The target is small ribosomal subunit protein bS6, from Candidatus Niyogibacteria.

Target sequence: MEKESDPRLYEISYLVKADDDQSAAVEAASVSGAIEKEHGIVTSQNSPVRKTLSYPVDGAKDGWWGWIKFMAKPEVLAAIEGELKEIKQIFRFSIFKINKADMAERPARKRRVVPVPPAEKTDIAEIDKKLEEMLGN

Starting binder sequence: SERERIERLFRELMELLYILAYRAEIEEEIYEGFVRFSYRKMREARSLSEFKETMRFVFEFAMALYREELAARQQ

Modelled complex:
């Protein structure tokens, strides 16, 4: 019984048909574009890498595998999936929910989460009020 | 001056985002993603209204991470 409107962290894993790394990057941009069209926010992604397929698909022996980590509201995932299904170069894709622990996998290597303490300790409730004033209505 | 208002709002919102990210313990990778997205949208926006709409989404998403963090802390 989750609230449908709360955005969540997701990762999409996809495999695209491409001729080279450059054309694969174009297809990767199509995937991230579908996410952003539905008001998702991409937080990180790789450059797609070539992988030899276990069997040929649509005449191709190679595919380019990529991933994108993003946030989006759960109710838009179907729209994102529908848009991706229209892209002929995508052999397959999977979207799964990820948790913050997976994102924190690199804390031992970080310089710091946020480098400078805030100049003033603003309560989160005050931030909400300030946002309402600044962003209006 | 519309462009100037957008840029001023961007700077003010990034100060708030910074505070929120610090208080919510948002991971650096996610925080940097929010900042990059916001900056790009600030550059692309053609009106203050358009930019405000985009920023509402960014902060809605950041607040959702904070609520998730609070729930986790309740143990």
């Amino acid at each position: 019984m989750e609230k449908e409107s709360d955005p969540r962290l997701y990762e999409i894993s996809y495999l695209v048909k491409a001729d080279d790394d450059q054309s694969a990057a174009v297809e990767a941009a199509s995937v991230s574009g579908a996410i952003e069209k539905e008001h998702g926010i991409v937080t990180s992604q790789n450059s797609p890498v070539r992988k030899t397929l276990s069997y040929p698909v649509d005449g191709a022996k190679d595919g380019w595998w990529g991933w994108i980590k993003f946030m989006a509201k759960p109710e838009v995932l179907a729209a994102i999936e529908g848009e991706l299904k229209e892209i002929k170069q995508i052999f397959r894709f999977s979207i799964f929910k990820i948790n913050k622990a997976d994102m924190a996998e690199r804390p031992a290597r970080k310089r710091r989460v946020v480098p400078v303490p805030p100049a003033e300790k603003t309560d989160i409730a005050e931030i909400d009020k300030k946002l309402e004033e600044m962003l209006g209505n | 001056s519309e462009r100037e208002r957008i840029e001023r709002l961007f700077r003010e919102l990034m100060e708030l985002l910074y505070i929120l990210a610090y208080r919510a313990e948002i991971e650096e990778e996610i925080y940097e993603g929010f900042v990059r997205f916001s900056y790009r949208k600030m550059r692309e926006a053609r009106s203050l209204s358009e930019f405000k709409e985009t920023m509402r989404f960014v902060f809605e998403f950041a607040m959702a991470l904070y609520r998730e963090e609070l729930a986790a802390r309740q143990q």

Every structure described here, and every gain, loss or lack of change, is a computational estimate rather than a measurement.

What does E60Q/M63F, in the binder's third helix, do to the starting design? Predicted binding is stronger, and this mutant becomes the baseline. M63 meets only I124 of the target, whereas F63 spreads across I124, D128 and L131 on a target helix. Q60 gives up the salt bridge from E60 to target K73. The broader nonpolar contact of the ring plausibly outweighs that loss, though the edits are not tested separately.

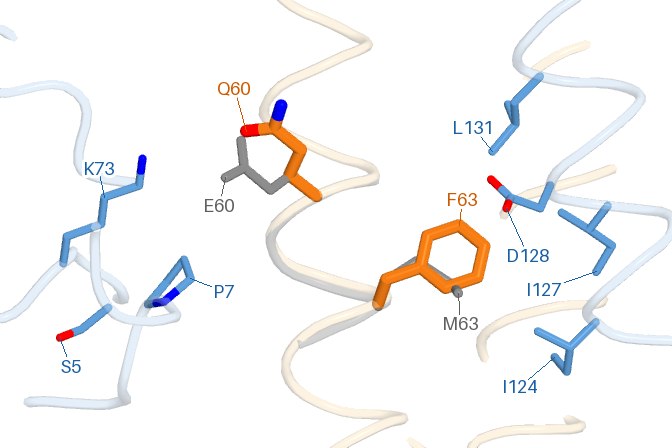
M63F and E60Q near target K73, I124, D128 and L131, with old side chains in gray, new ones in orange and target residues in blue. Only one of the repeated predictions is pictured each time, with dashes for its possible hydrogen bonds; the discussion ignores those that don't recur across predictions.

How does L16D/L65V compare with that baseline? It is inferior by the score and is set aside. L16, in the binder's first helix, lies against target K130, L131 and M134. D16 forms a salt bridge with K130 but loses the two hydrophobic partners, while V65, in the third helix, still reaches target M71. A charge is probably a poor exchange for leucine on this oily surface, although the smaller valine may share the blame.

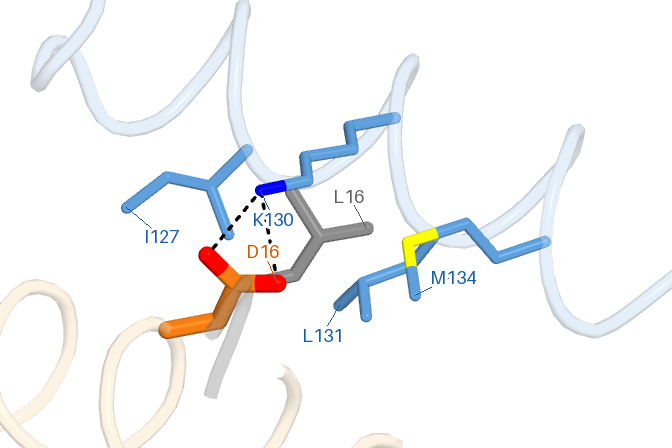
L16D beside target I127, K130, L131 and M134.

What about R23L, farther along the first helix? The calculation favors it, and it joins the baseline. R23 donates a hydrogen bond to the backbone of target T122 and touches I124. Leucine cannot make that bond, but it keeps I124 and adds contact with D123. A compact nonpolar side chain seems to suit the start of this target helix better than a long, flexible, charged one.

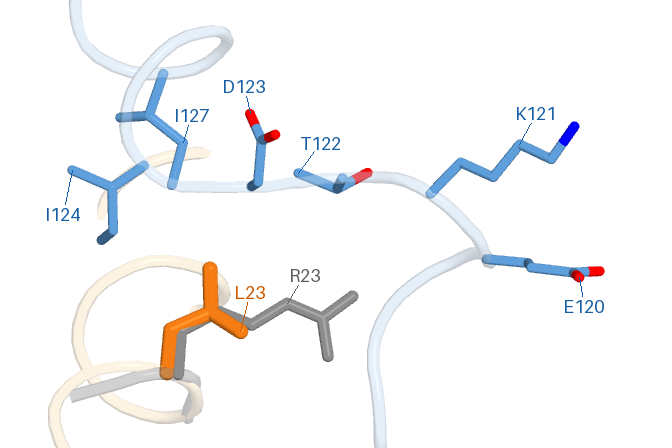
R23L with target T122, D123, I124 and I127.

How does the binder respond to E29D/F61M? Predicted binding is far weaker, so neither edit stays. In the baseline, E29 of the second helix hydrogen-bonds to target S44 and pairs with K69, while F61 of the third helix sits among target P7, I41, M71 and A72. The mutant cannot be placed reliably on the target, so its contacts are unknown. Aspartate may be too short for those polar partners, or methionine may fill the hydrophobic site less well than a ring.

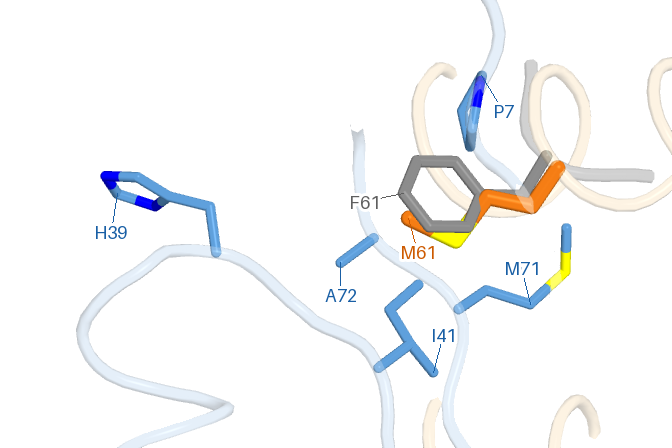
F61M among target P7, H39, I41, M71 and A72.

What happens with F59M/R67Q, both in the third helix? The pair is predicted to impair binding greatly, and the baseline stands. M59 touches target L131 as F59 does, but Q67 loses the salt bridge between R67 and target D6 and finds no lasting partner. Nearby, binder A64 also loses D6. The missing charge pair is the most visible cause, though removing the ring at 59 could matter too.

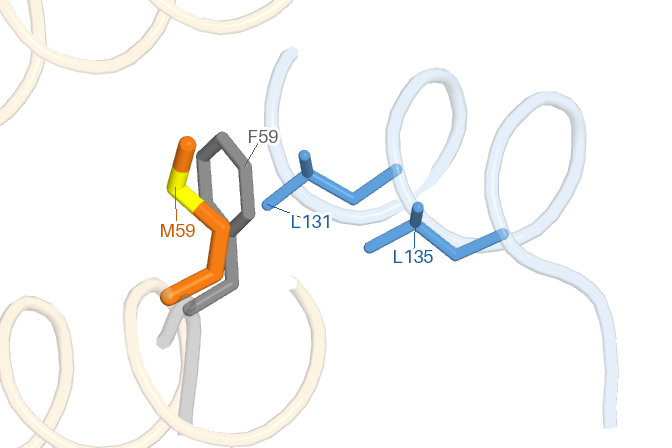
F59M next to target L131 and L135.

Where does Y31D/F61Y leave the design? It is strongly disfavored by the calculation and is dropped. Y31, in the binder's second helix, only grazes target V114, whereas F61 is surrounded by target P7, I41, M71 and A72. No trustworthy arrangement of the complex emerges for the mutant. Adding a hydroxyl to that nonpolar site could be costly, but the new charge at 31 might also disturb the binder.

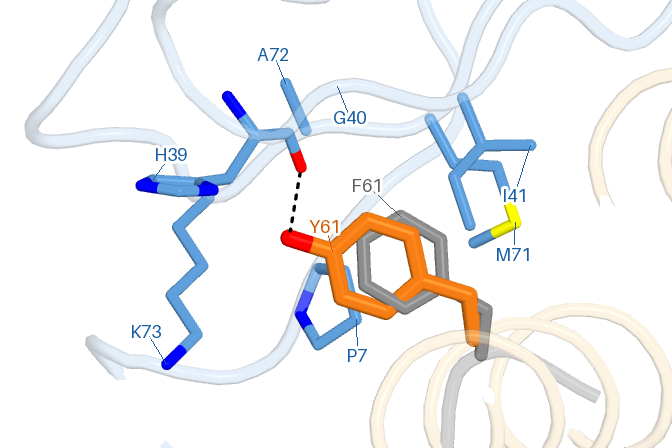
F61Y with target P7, I41, M71, A72 and their neighbors.

What is the effect of Y22M, in the first helix? It is predicted to be harmful, so tyrosine stays. Y22 rests against V114, P117 and P118 in a proline-rich stretch of the target, and methionine retains only V114. Binder Y18 also loses its hydrogen bond to the backbone of target V116, and binder I19 loses target P118. Aromatic rings stack well against prolines, which may be how Y22 helps hold this stretch in place.

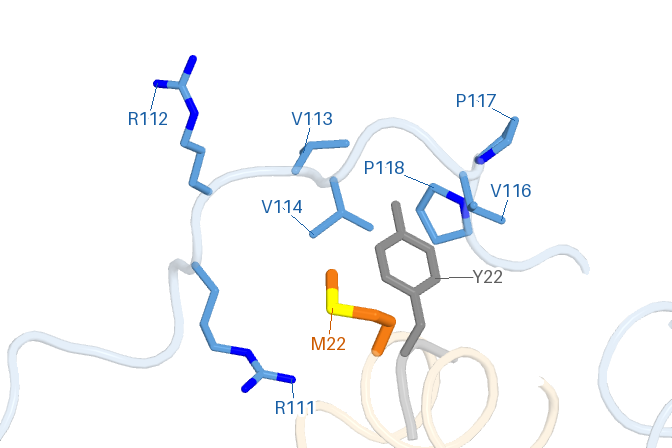
Y22M alongside target V114, V116, P117 and P118.

How does F61H/E69S, in the third helix, fare? This mutant is far inferior by the score and is not kept. H61 still meets target P7, I41 and M71, but loses the contact F61 has with A72. At 69, the salt bridge to target K100 gives way to a hydrogen bond from serine. Either the smaller, more polar ring or the lost charge could be responsible, and this mutant cannot separate them.

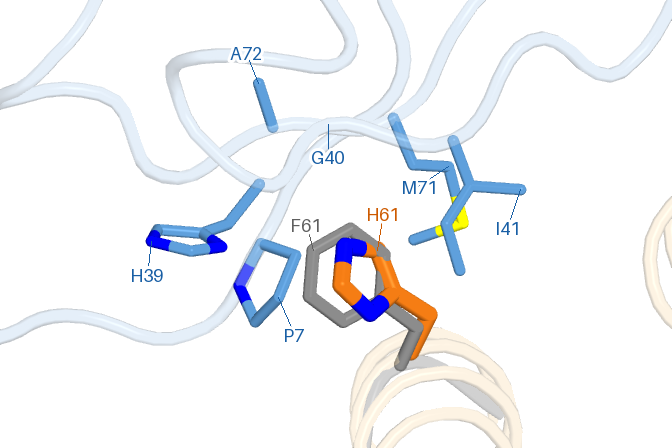
F61H among target P7, I41, M71 and A72.

What comes of S49E/L65E, also in the third helix? Predicted binding is much weaker, and both edits are discarded. Position 49 has no persistent target contact as serine or as glutamate. E65 stays against target M71, as L65 does, and forms a salt bridge with target K100, but binder E69 loses its own bridge to that lysine. The likely cost is that a charge replaces a hydrophobic partner for M71 while merely taking over an existing ion pair.

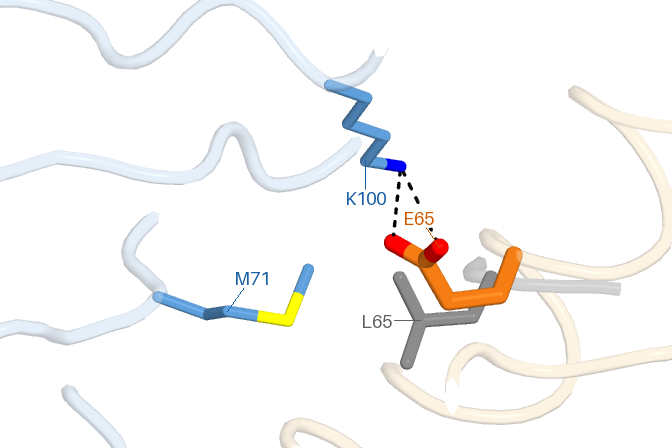
L65E beside target M71 and K100.

What does the calculation make of L23I/F63V? It disfavors the pair heavily, leaving the baseline as it is. I23 keeps target D123 but exchanges I124 for I127. V63 only brushes target I124, where F63 covers I124, D128 and L131. Contacts along the binder's first helix shift too, with L16 losing target M134. Both edits loosen contact with I124, and the reduced bulk at 63 probably leaves this face of the target helix poorly covered.

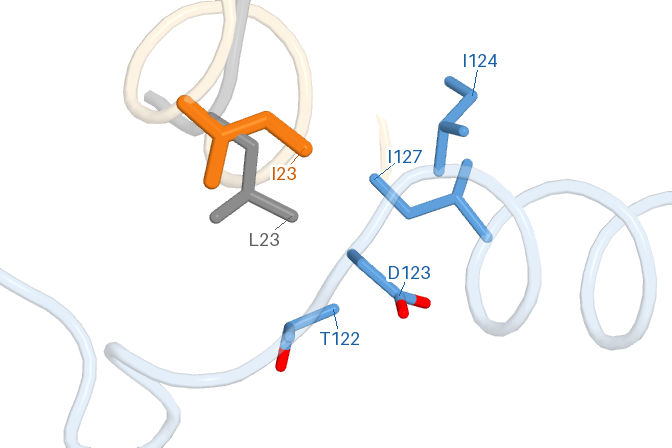
L23I near target T122, D123, I124 and I127.

How does F34M, in the second helix, affect the complex? It is predicted to be very harmful and is rejected. F34 lies against I41 and M71 on the target's strands, residues that binder F61 also touches. With methionine, the modelled complex is too uncertain to show new contacts. Since this is the only edit, hydrophobicity alone appears insufficient here, and the flat, rigid ring probably supplies a fit that a flexible chain cannot.

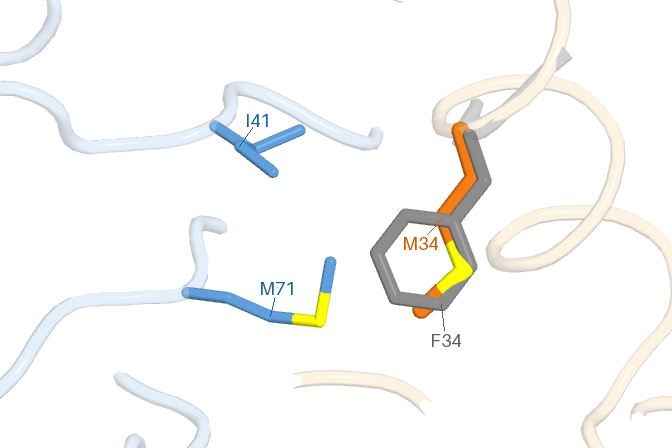
F34M with target I41 and M71.

What does F61H do on its own? Predicted binding is again far weaker, and F61 remains. Histidine keeps target P7, I41 and M71 and loses A72, while binder Y18, I19 and Y22 each lose a contact along the target's distant proline-rich stretch and the residues after it. This edit is thus enough for a large drop without E69S. The local contact change is modest, so burying a polar ring may be the greater penalty.

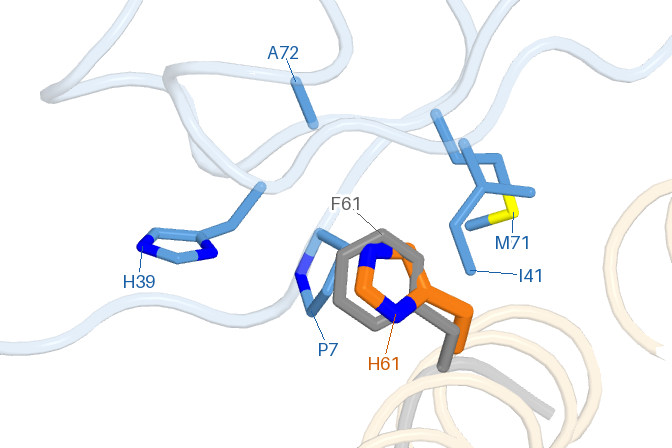
F61H near target P7, H39, I41, M71 and A72.

And F57I/F59Y, in the third helix? It is predicted to be harmless, with about the same result as the baseline, and is not adopted. F57 lies against target H39 and I41, which isoleucine only skims. Y59 preserves the contact of F59 with target L131, and binder F61 picks up target G40. Position 57 seems not to need its ring and 59 seems to tolerate a hydroxyl, unless opposing effects cancel.

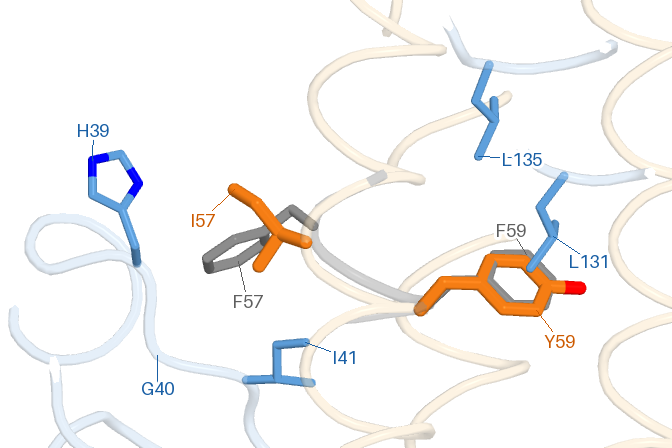
F57I and F59Y with target H39, G40, I41, L131 and L135.

How does Y18R/F61V measure up? By the score it is greatly inferior, so it goes no further. Y18, in the binder's first helix, touches target V114 and hydrogen-bonds to the backbone of V116. Arginine bonds to the backbone of P115 instead, and binder Y22 loses target P117 and P118. V61 keeps target P7, I41 and M71 but falls short of A72. An underfilled site at 61 and a looser hold on the prolines may both contribute.

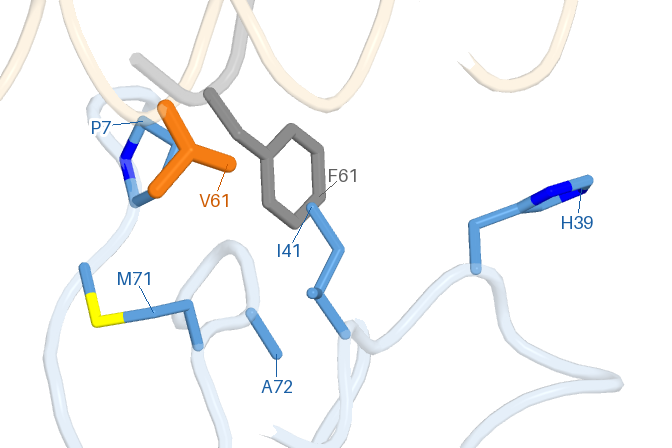
F61V among target P7, I41, M71 and A72.

What follows from F57I/Q60E? The pair is predicted to improve binding and forms the new baseline. I57 again makes only light contact with target H39 and I41, while E60 restores the starting design's salt bridge to target K73, which Q60 scarcely reaches. Binder F37 and K41 also gain contacts with target E36. Because F57I brings no gain when paired with F59Y, the recovered charge pair is the likelier source, though Q60E is not tested alone.

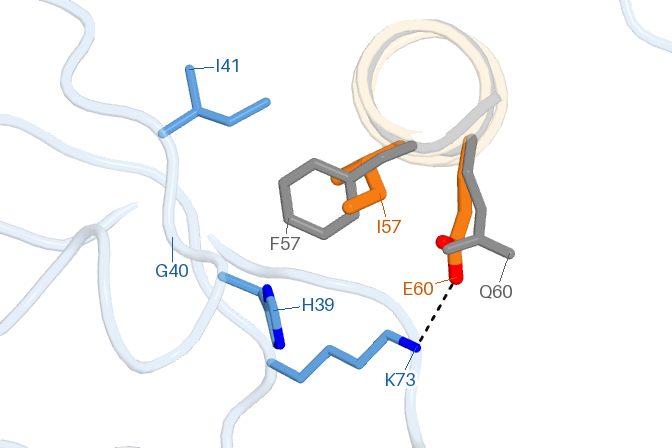
F57I and Q60E beside target H39, I41 and K73.

What is the outcome of Y22F/L23K, in the first helix? It is predicted to impair binding severely, and neither edit is carried forward. F22 keeps target P118 but loses the contact Y22 has with P117. K23 keeps target I124 but loses the contact L23 has with D123. A long positive side chain at 23 may be unsuitable, consistent with leucine outperforming arginine, but the missing hydroxyl at 22 could also count.

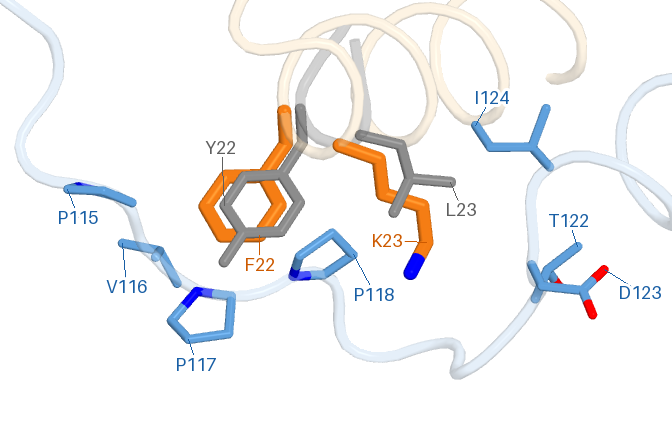
Y22F and L23K with target P117, P118, D123 and I124.

How does E27L/F37Y perform? Predicted binding is stronger, and both edits enter the baseline. E27, in the loop between the binder's first two helices, touches target M103, and leucine adds K100. Y37, in the second helix, meets target E36 and I41 just as F37 does, while binder R56 loses a hydrogen bond to target N137. Leucine may suit the methionine and the lysine's hydrocarbon stem, though a contribution from tyrosine cannot be excluded.

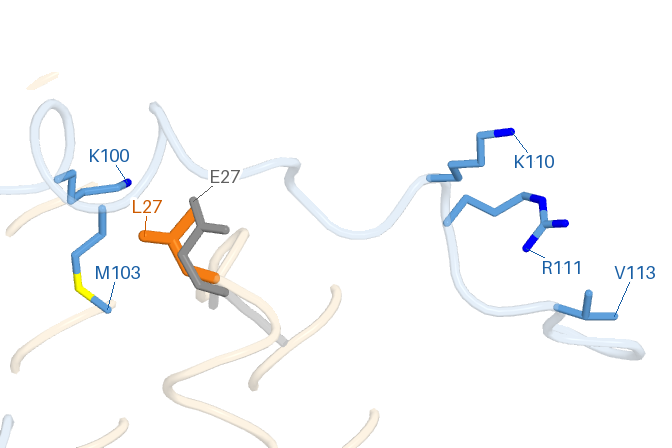
E27L near target K100 and M103.

What does M55N/F61V, in the third helix, bring? It is strongly disfavored by the calculation, and the baseline is retained. M55 normally touches target L135, and F61 fills the site formed by target P7, I41, M71 and A72. The mutant has no dependable placement, so new contacts cannot be read. Making one position polar and shrinking the other plausibly weakens two separate hydrophobic patches.

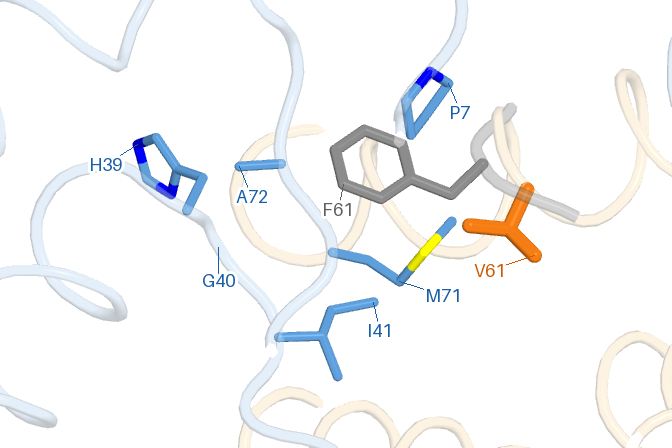
F61V with target P7, I41, M71, A72 and nearby residues.

Which design comes out best overall? It is R23L/E27L/F37Y/F57I/M63F, with position 60 back at its original glutamate. Its predicted binding is far stronger than that of the starting design, and its interface is modelled with confidence.

Final binder sequence: SERERIERLFRELMELLYILAYLAEILEEIYEGFVRYSYRKMREARSLSEFKETMRIVFEFAFALYREELAARQQ

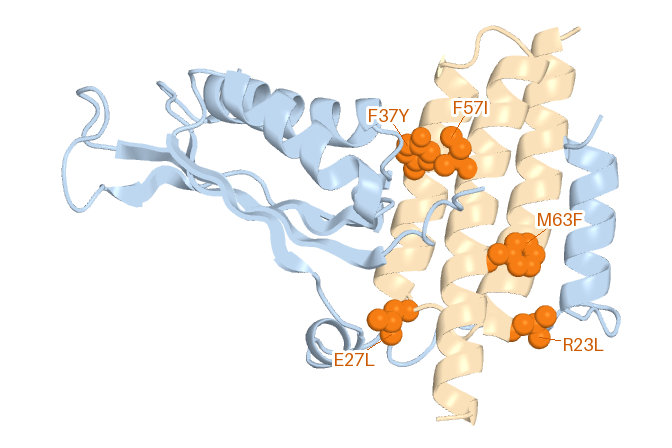
The whole final complex, with the target in pale blue, the binder in pale orange and side chains that differ from the start as orange spheres.

What does this target want from a binder? The predictions favor hydrophobic coverage of two surfaces. Around target P7, I41, M71 and A72, they favor phenylalanine at binder positions 34 and 61, supported by L65. F34M and F61H each cause a large drop alone, and every mutant that replaces F61 fares far worse. Along the target helix from I124 to L135, they favor leucine at binder 16 and 23, a large ring at 63, and M55 and an aromatic residue at 59, although of these only position 23 is tested alone.

Around those surfaces, the favored binder has leucine at 27 against target K100 and M103, and tyrosine at 22, although the latter's proline contacts do not persist in the final model. Its E29, E60, R67 and E69 pair with target K69, K73, D6 and K100, respectively, while positions 37 and 57 appear to tolerate some change. The predictions argue against shrinking the central rings, making hydrophobic contact positions polar, or giving up a well-placed leucine for a salt bridge.